Mutating a minibinder against a 2Fe-2S ferredoxin domain

Our starting design is a helical minibinder of 92 residues, and its target is a 2Fe-2S ferredoxin-type domain-containing protein from Pseudomonadota. All the structures and effects on binding discussed here are computed, and none comes from an experiment.

Target: MPRIFFHDSNGERNELDVPVGDSLMEAAMDNGITDIVAECGGACACATCHTYIAEDWFDQLPVMSEMEESLLGVVQERRANSRLACQIKVNAELDGLEVHAADNEN

Starting design: SRRRRRIRRAFDRPLASTARLARRRLRKAKRDGDDDEYDEIIRDLRKAAKLTFMQIVAELGADDDDDDELDEDMDEFTDELIDDVVDDVNSR

Predicted complex (target, then binder):
């Protein structure tokens, strides 16, 4: 399984073993990372799974869809490296990915 | 219609949290008197709602039929969402 390193709002670095095909949102929820709220249950139409992708990883992710771009328009504190965790499906090439939780109104 | 109701159920759930975040930002923009930010948030929410509708239609396999009726439903569902958000923001 690819390993994803998820940094929560407390600064804790969480190592997640993520099945290929699962999203970063599913991985965070399955591992009790409460900074990811994901109220839409993975339908990829909510903005409560906001994250910041480590700069050296950002360009390796799938291209952002129009849906993700519009949803990021309503998040708090959008940055150049903002992505929605539900939109990123984990594959083997993402082994070692570094992700930081954003403020999802916790 | 049965199709309309099916789309309605699939539409409302995922946008509830997006609308909640938009409400928070809209309230701040209103308090700050930032009309440009307020309008931008509304524009982004409207776009997200329309794209969600289109995604649901595609998943149900109906995106090539009855384009006029689907366009009307999309506008109606989207307008209702925006109106609810705006009414809620203005009631406080």
């Amino acid at each position: 399984m690819p390993r994803i390193f998820f940094h929560d709002s407390n600064g804790e670095r969480n190592e997640l073993d993520v099945p290929v095909g699962d999203s970063l949102m599913e991985a965070a929820m399955d591992n009790g990372i409460t900074d990811i709220v994901a109220e839409c249950g993975g339908a990829c139409a909510c903005a409560t799974c906001h994250t910041y992708i480590a700069e050296d990883w950002f360009d390796q992710l799938p291209v952002m869809s129009e849906m993700e771009e519009s949803l990021l328009g309503v998040v708090q504190e959008r940055r150049a490296n903002s992505r929605l965790a539900c939109q990123i499906k984990v594959n083997a090439e993402l082994d070692g990915l570094e992700v930081h939780a954003a403020d999802n109104e916790n | 219609s049965r199709r309309r109701r099916r789309i309605r159920r699939a539409f409302d759930r995922p946008l509830a949290s997006t609308a909640r975040l938009a409400r928070r930002r809209l309230r701040k923009a209103k308090r700050d008197g930032d009309d440009d930010e307020y309008d931008e948030i509304i524009r982004d929410l409207r776009k997200a709602a329309k794209l969600t509708f289109m995604q649901i239609v595609a998943e149900l396999g109906a995106d090539d039929d009855d384009d006029d009726e689907l366009d009307e439903d999309m506008d109606e569902f989207t307008d209702e969402l925006i109106d609810d958000v705006v009414d809620d923001v203005n009631s406080r």

The binder meets the target with two helices. The first lies along the target's loop residues Glu39, Ala45 and Ala47 and reaches over to Val74 and Gln76. The second rests against the target's helical stretch from Glu66 to Gly73. Every mutation is made in the binder, and each mutant is built on and compared with the running best, which at first is the starting design.

1. True or false: serine in place of Pro14, with glutamine in place of Asp44, weakens predicted binding? Pro14 rests on the target's Ala45, and Asp44 on its Gly73. Result: False; predicted binding barely shifts, and we keep the starting design. Ser14 only grazes Ala45, while Gln44 still meets Gly73. Neither original side chain seems essential here, although opposing effects could cancel.

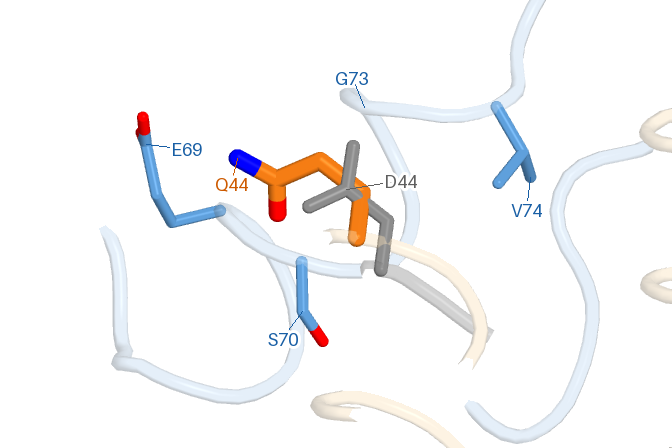
Glutamine in place of Asp44 near the target's Glu69, Ser70, Gly73 and Val74, with the old side chain gray, the new one orange and target residues blue. Throughout, dashed lines are the polar contacts of just the one model drawn; the discussion ignores those that don't recur across predictions.

2. Is predicted binding lost with proline in place of Leu21 and threonine in place of Ala22? These neighbours in the first helix touch the target's Ala47 and Val74, respectively. Result: Yes, predicted binding declines, and both mutations are dropped. The mutant has no reliable placement on the target. Proline lacks the backbone NH that a helix uses for hydrogen bonding, so a distorted helix is plausible, but threonine may share the blame.

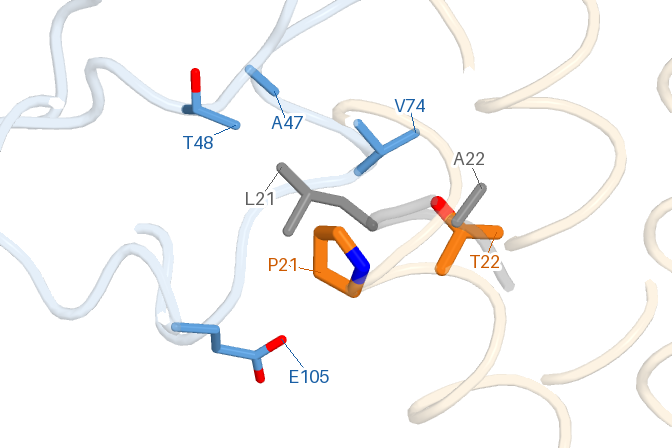
Proline in place of Leu21 and threonine in place of Ala22, with the target's Ala47, Thr48, Val74 and Glu105.

3. What is the likely effect of lysine in place of both Pro14 and Asp44, plus serine in place of Ala48? The old residues contact the target's Ala45, Gly73 and Leu71, in that order. Result: Likely a loss in binding, so the starting design stays. The modelled complex is too uncertain to show new contacts. All three mutations put charged or polar groups beside nonpolar parts of the target, which could cost hydration without supplying a partner.

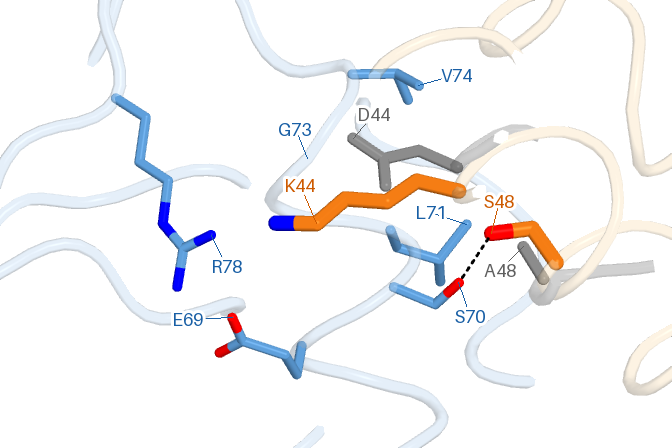
Lysine in place of Asp44 and serine in place of Ala48, with the target's Glu69, Ser70, Leu71, Gly73, Val74 and Arg78.

4. Does the binder stick better in the model with lysine in place of Arg25 and proline in place of Ala48? Arg25 hydrogen-bonds to the target's backbone at Gly73 and Val75 and leans on its Val74 and Gln76; Ala48 touches its Leu71. Result: No, predicted binding is worse, and neither mutation is kept. No convincing arrangement emerges. Lysine preserves the charge but lacks arginine's broad array of hydrogen-bond donors, and proline may bend the second helix. Either could be enough.

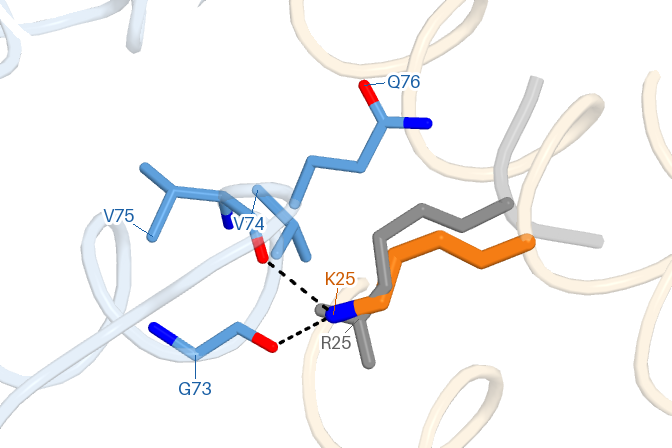
Lysine in place of Arg25, beside the target's Gly73, Val74, Val75 and Gln76.

5. Would tyrosine in place of Ser17, leucine in place of Thr18 and asparagine in place of Arg24 disrupt predicted binding? Ser17 touches the target's Glu39, Thr18 hydrogen-bonds to its Ala45 backbone and contacts its Leu71, and Arg24 skims its Gln76 and Glu105. Result: Yes, predicted binding is disrupted, and the mutant is set aside. Its position on the target is unresolved. Leucine has no hydroxyl to replace threonine's, and tyrosine may crowd the loop, but we cannot separate the three effects.

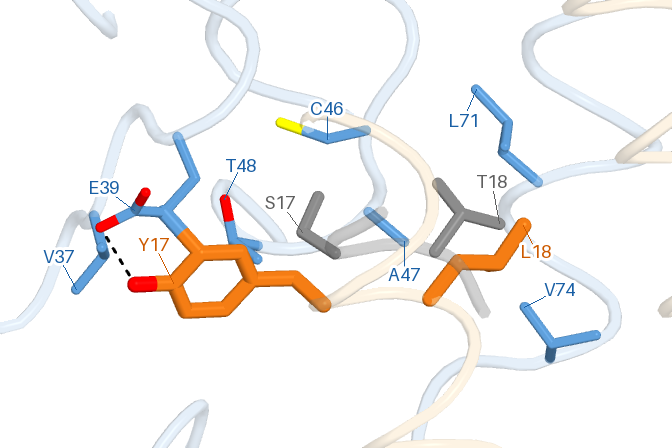
Leucine in place of Thr18 and tyrosine in place of Ser17, with target residues including Glu39, Cys46, Ala47 and Leu71.

6. True or false: alanine in place of Ser17, valine in place of Leu21 and isoleucine in place of Ala48 make a weaker binder in the model? The old residues lie against the target's Glu39, Ala47 and Leu71, respectively. Result: False, predicted binding strengthens, and this mutant becomes the running best. Ala17 still meets Glu39, Val21 brushes the target's Val74 and Val75, and the binder's Asp44 eases away from Gly73. Ile48 spans the target's Ser70, Leu71 and Val74. Fuller coverage of that largely nonpolar patch is an attractive explanation, though the gain belongs to the trio.

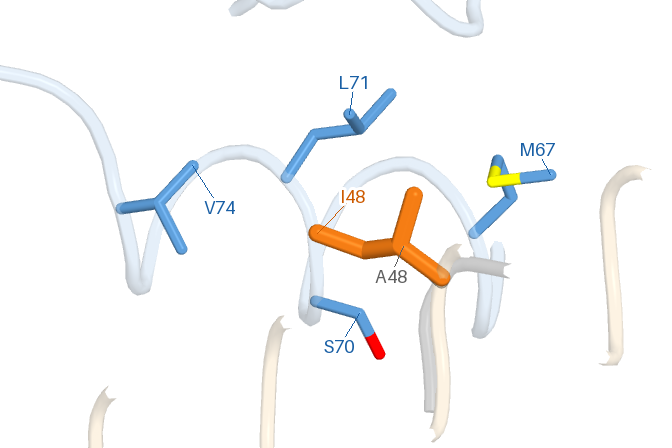
Isoleucine in place of Ala48, facing the target's Met67, Ser70, Leu71 and Val74.

7. Is predicted binding lost with glutamine in place of Ala10 and alanine in place of Asp44? Ala10 has no lasting contact, and Asp44 now only grazes the target's Ser70, Gly73 and Val74. Result: No, the prediction is a gain, and both mutations join the running best. Ala44 settles against Gly73, the binder's Arg25 adds a contact with the target's Val75, and Gln10 stays clear. A small, uncharged side chain may let the helix approach an acidic target more closely, although an indirect contribution from Gln10 remains possible.

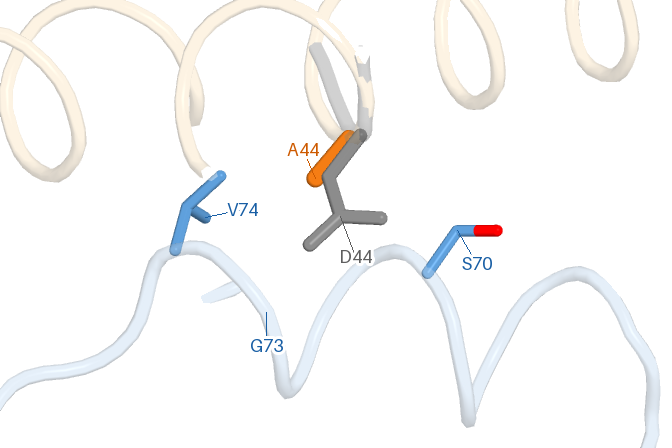
Alanine in place of Asp44, beside the target's Ser70, Gly73 and Val74.

8. What is the likely effect of leucine in place of Pro14, glutamine in place of Ala44 and valine in place of Gln55? Pro14 lightly touches the target's Ala45, Ala44 sits on its Gly73, and Gln55 skims its Cys44 and Met67. Result: Likely a loss in binding, and the running best stands. Leu14 reaches the target's Cys40, Gln44 keeps Gly73 and hydrogen-bonds to its Ser70, and Val55 finds no steady partner. The binder's Thr18 and Arg25 gain hydrogen bonds to the target's backbone, but Ala22 loses the target's Val74 and Arg25 loses its Val75. Perhaps the extra bonds do not repay the disturbed nonpolar fit.

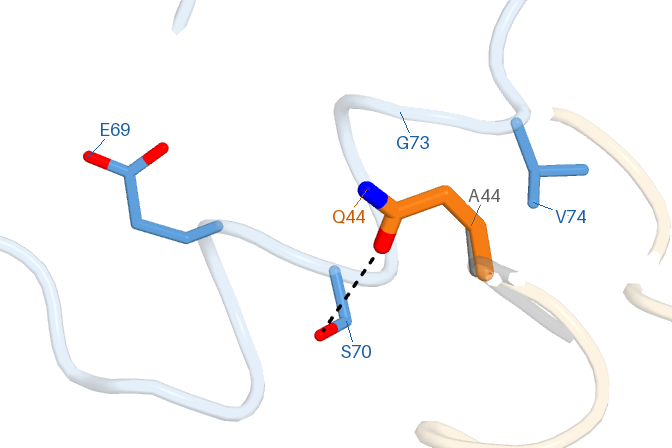
Glutamine in place of Ala44, with the target's Glu69, Ser70, Gly73 and Val74.

9. Does leucine in place of Lys47, with serine in place of Thr52, improve the predicted hold on the target? Lys47 lies along the target's Glu66 and Ser70 and forms a salt bridge with Glu66; Thr52 just reaches its Met67. Result: No, predicted binding is much worse, and both are discarded. Leu47 retains only Ser70, while Ser52 brushes Met67 as before. The missing charge pair is the leading suspect, since leucine offers a carboxylate nothing, but that mutation is not tested alone.

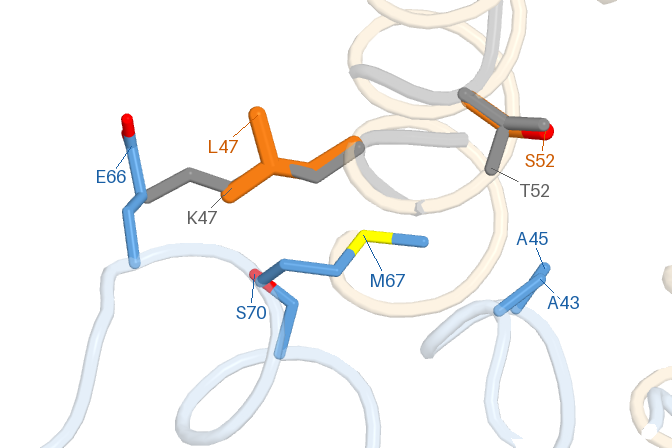
Leucine in place of Lys47 and serine in place of Thr52, with the target's Ala43, Ala45, Glu66, Met67 and Ser70.

10. Would methionine in place of Arg13 and isoleucine in place of Val86 disrupt predicted binding? Arg13 skims the target's Glu39, Cys40 and Gly41, while Val86, in the third helix, has no regular contact. Result: No, predicted binding looks essentially undisturbed, and the running best is unchanged. Met13 rests on Cys40, and Ile86 remains off the interface. A loose polar contact seems to have been traded for a nonpolar one of similar worth.

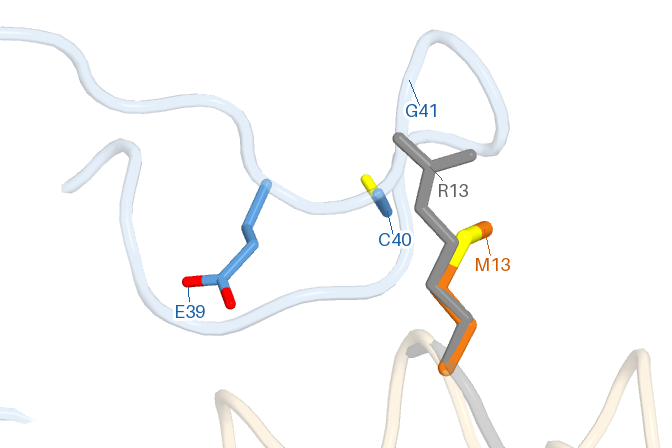
Methionine in place of Arg13, near the target's Glu39, Cys40 and Gly41.

11. True or false: arginine in place of Leu51, with aspartate in place of Glu59, weakens predicted binding? Leu51 lies against the target's Glu66 and Met67; Glu59 has no steady partner. Result: True, predicted binding becomes far weaker, and we keep neither. The model cannot place this mutant with confidence. Arginine might look suited to Glu66, but it probably spoils the nonpolar fit against Met67. Aspartate, a poorer helix former than glutamate, could add to the loss.

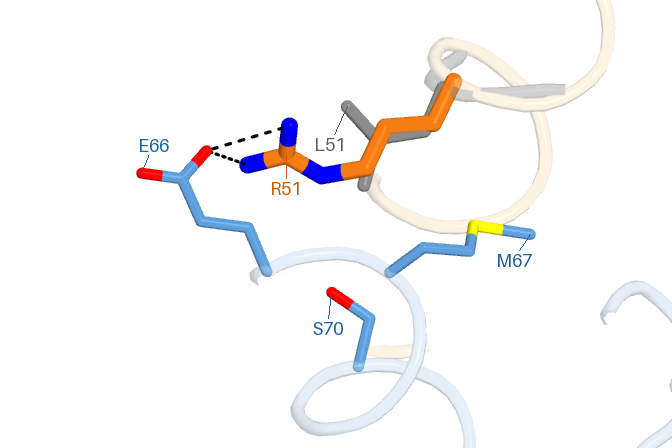
Arginine in place of Leu51, with the target's Glu66, Met67 and Ser70.

12. Is predicted binding lost with methionine in place of Ala17 and alanine in place of Glu59? Ala17 touches the target's Glu39, and Glu59 still makes no lasting contact. Result: No, predicted binding improves, giving a new running best. Met17 reaches both Glu39 and the target's Thr48, while Ala59 stays away. The binder's Thr18 gains the target's Leu71 and a hydrogen bond to its Ala47 backbone. At Glu39, the binder's Arg13 gains a contact and Arg20 loses its salt bridge. The benefit could come from methionine's reach, from shedding a negative charge, or from both.

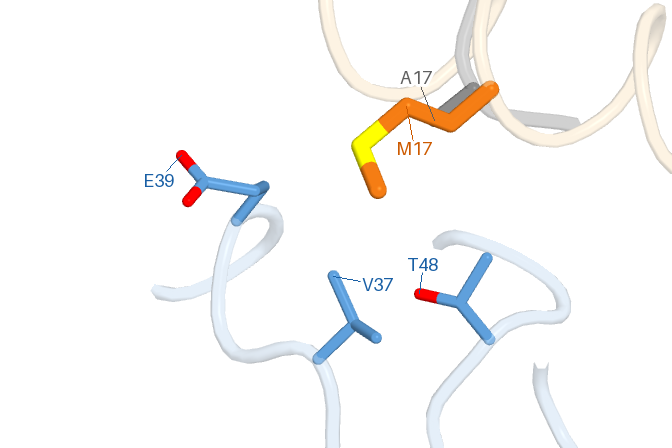
Methionine in place of Ala17, with the target's Val37, Glu39 and Thr48.

13. What is the likely effect of leucine in place of Phe11 and proline in place of Ala22? In the running best, Phe11 covers the target's Ala43 and Cys44, and Ala22 meets its Val74. Result: Likely a large loss in binding, so both are dropped. Leu11 loses steady contact, and Pro22 hardly reaches Val74. The binder's Met17 shifts from the target's Thr48 to Cys40, Thr18 loses its bond to Ala47, and Arg13 leaves Glu39. Changes this widespread suggest a displaced first helix, whether through proline's strain or the missing aromatic ring.

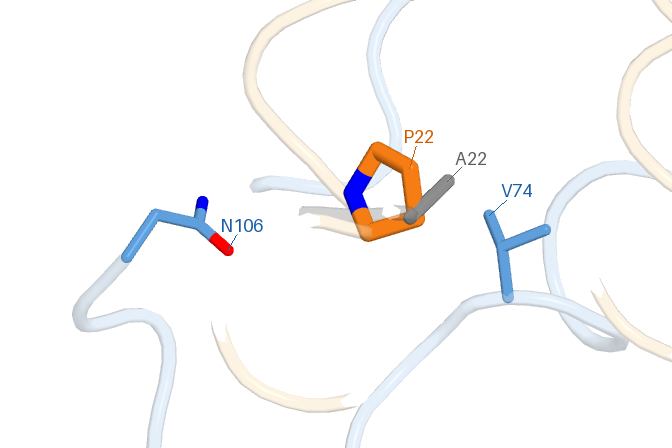
Proline in place of Ala22, near the target's Val74 and Asn106.

14. Should we expect tighter binding from arginine in place of Glu40 and leucine in place of Ile41? Glu40 has no consistent contact, and Ile41 brushes the target's Gly73 and Val74. Result: No, predicted binding stays roughly where it was, and so does the running best. Arg40 hydrogen-bonds to the Gly73 backbone and Leu41 settles on Val74, but the binder's Arg25 and Ala44 lose their respective bond and contact with Gly73. The new interactions appear to replace existing ones.

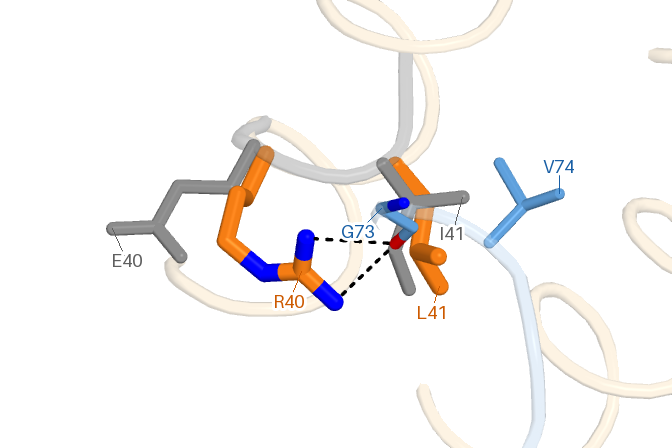
Leucine in place of Ile41 and arginine in place of Glu40, beside the target's Gly73 and Val74.

15. Would tyrosine in place of Pro14 and phenylalanine in place of Val21 disrupt predicted binding? Pro14 now contacts the target's Cys40 and Cys44, and Val21 its Val74. Result: Yes, predicted binding suffers badly, and the mutant is not kept. Tyr14 touches the target's Cys40, Ala43 and Ala45, and Phe21 its Ala47, Thr48, Val74 and Asn106. However, the binder's Thr18 loses the target's Leu71 and switches its hydrogen bond from Ala47 to Ala45, while Arg13 leaves Glu39. The rings may prop the helix out of position despite their wider reach.

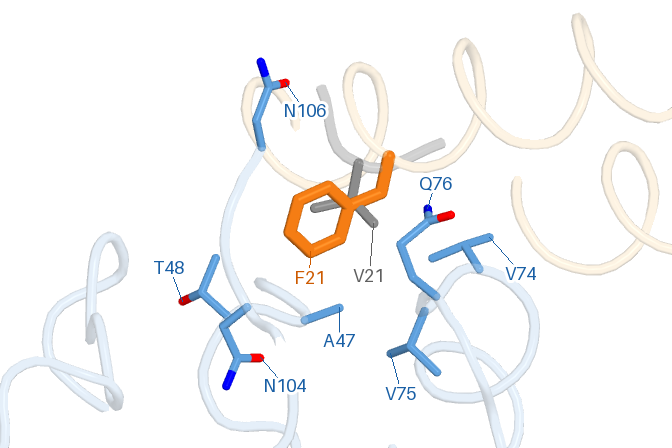
Phenylalanine in place of Val21, among target residues including Ala47, Thr48, Val74 and Asn106.

16. True or false: isoleucine in place of Met17, methionine in place of Leu51 and tyrosine in place of Thr52 weaken predicted binding? Met17 contacts the target's Glu39 and Thr48, Leu51 its Glu66 and Met67, and Thr52 grazes Met67. Result: True, predicted binding is far weaker, and the running best stays. Ile17 trades Thr48 for the target's Cys40 and Cys46, Met51 keeps leucine's partners, and Tyr52 rests on the target's Ala45 and hydrogen-bonds to its backbone. The binder's Pro14 gains Ala45 and Arg20 regains its Glu39 salt bridge, but Arg13 leaves Glu39 and Thr18 again loses its Ala47 bond. The loop may be less well seated, though these contacts hardly explain so large a loss.

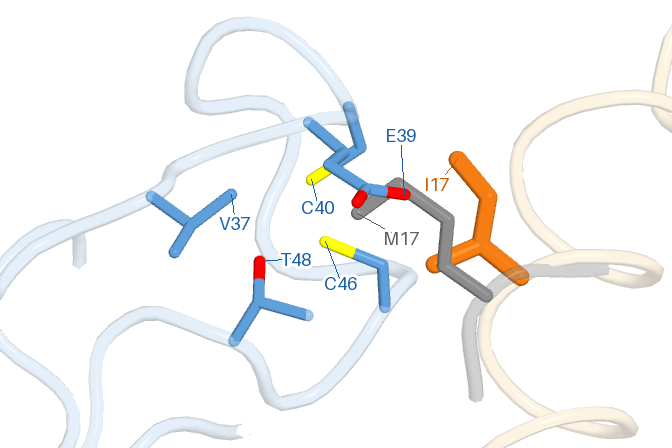
Isoleucine in place of Met17, with the target's Val37, Glu39, Cys40, Cys46 and Thr48.

17. Is predicted binding lost with alanine in place of Met17 and arginine in place of Glu72? Met17 touches the target's Glu39 and Thr48; Glu72, in the third helix, has no stable contact. Result: No, predicted binding gains, and both mutations are carried forward. Ala17 keeps only Glu39, and Arg72 remains off the interface. The binder's Val21 gains a backbone hydrogen bond with the target's Gln76, and Arg24 forms a salt bridge with its Asp103. Since position 17 is alanine again, methionine is evidently dispensable. The common thread with mutant 12 is removal of a glutamate, which may ease repulsion from the acidic target.

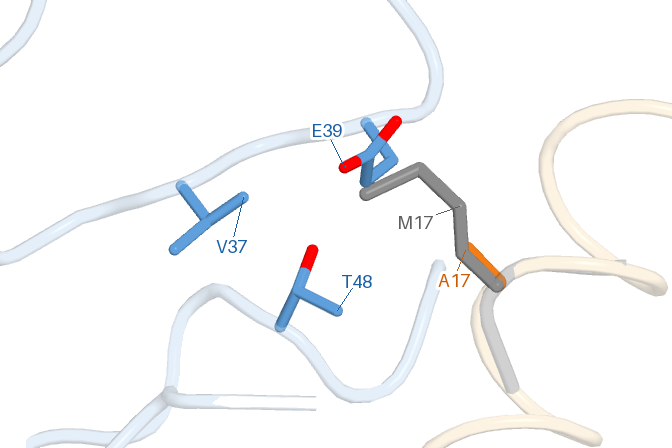
Alanine in place of Met17, with the target's Val37, Glu39 and Thr48.

Mutant 17 is the best design overall, with a confidently modelled interface and far better predicted binding than the start. It carries Gln10, Ala17, Val21, Ala44, Ile48, Ala59 and Arg72.

Final design: SRRRRRIRRQFDRPLAATARVARRRLRKAKRDGDDDEYDEIIRALRKIAKLTFMQIVAALGADDDDDDELDRDMDEFTDELIDDVVDDVNSR

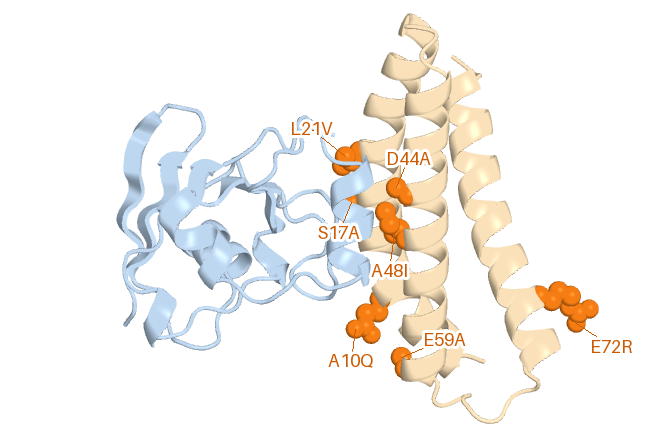
The whole final complex, with the target pale blue, the binder pale orange and side chains that differ from the start as orange spheres.

So what does this target want? The predictions favor a compact nonpolar centre: the binder's Val21, Ala22 and Ile48 around the target's Val74, Ile48 and Thr18 on its Leu71, Leu51 against its Met67, and a small Ala44 over its Gly73. At the target's cysteine-rich loop, they favor modest side chains such as Pro14 and Ala17, with Thr18 hydrogen-bonded to the Ala47 backbone. Around the edge they favor positive residues with definite partners: Lys47 for the target's Glu66, Arg24 for its Asp103, and Arg25 for its backbone at Gly73 and Val75. Less negative charge elsewhere on the binder may also help.

Because the mutations come in groups, these preferences remain inferences. The predictions argue against prolines at binder positions 21, 22 and 48, aromatic rings at 14, 17, 21 and 52, a charge at 51 and loss of the charge at 47. They also caution against adding a contact that displaces one the binder already has.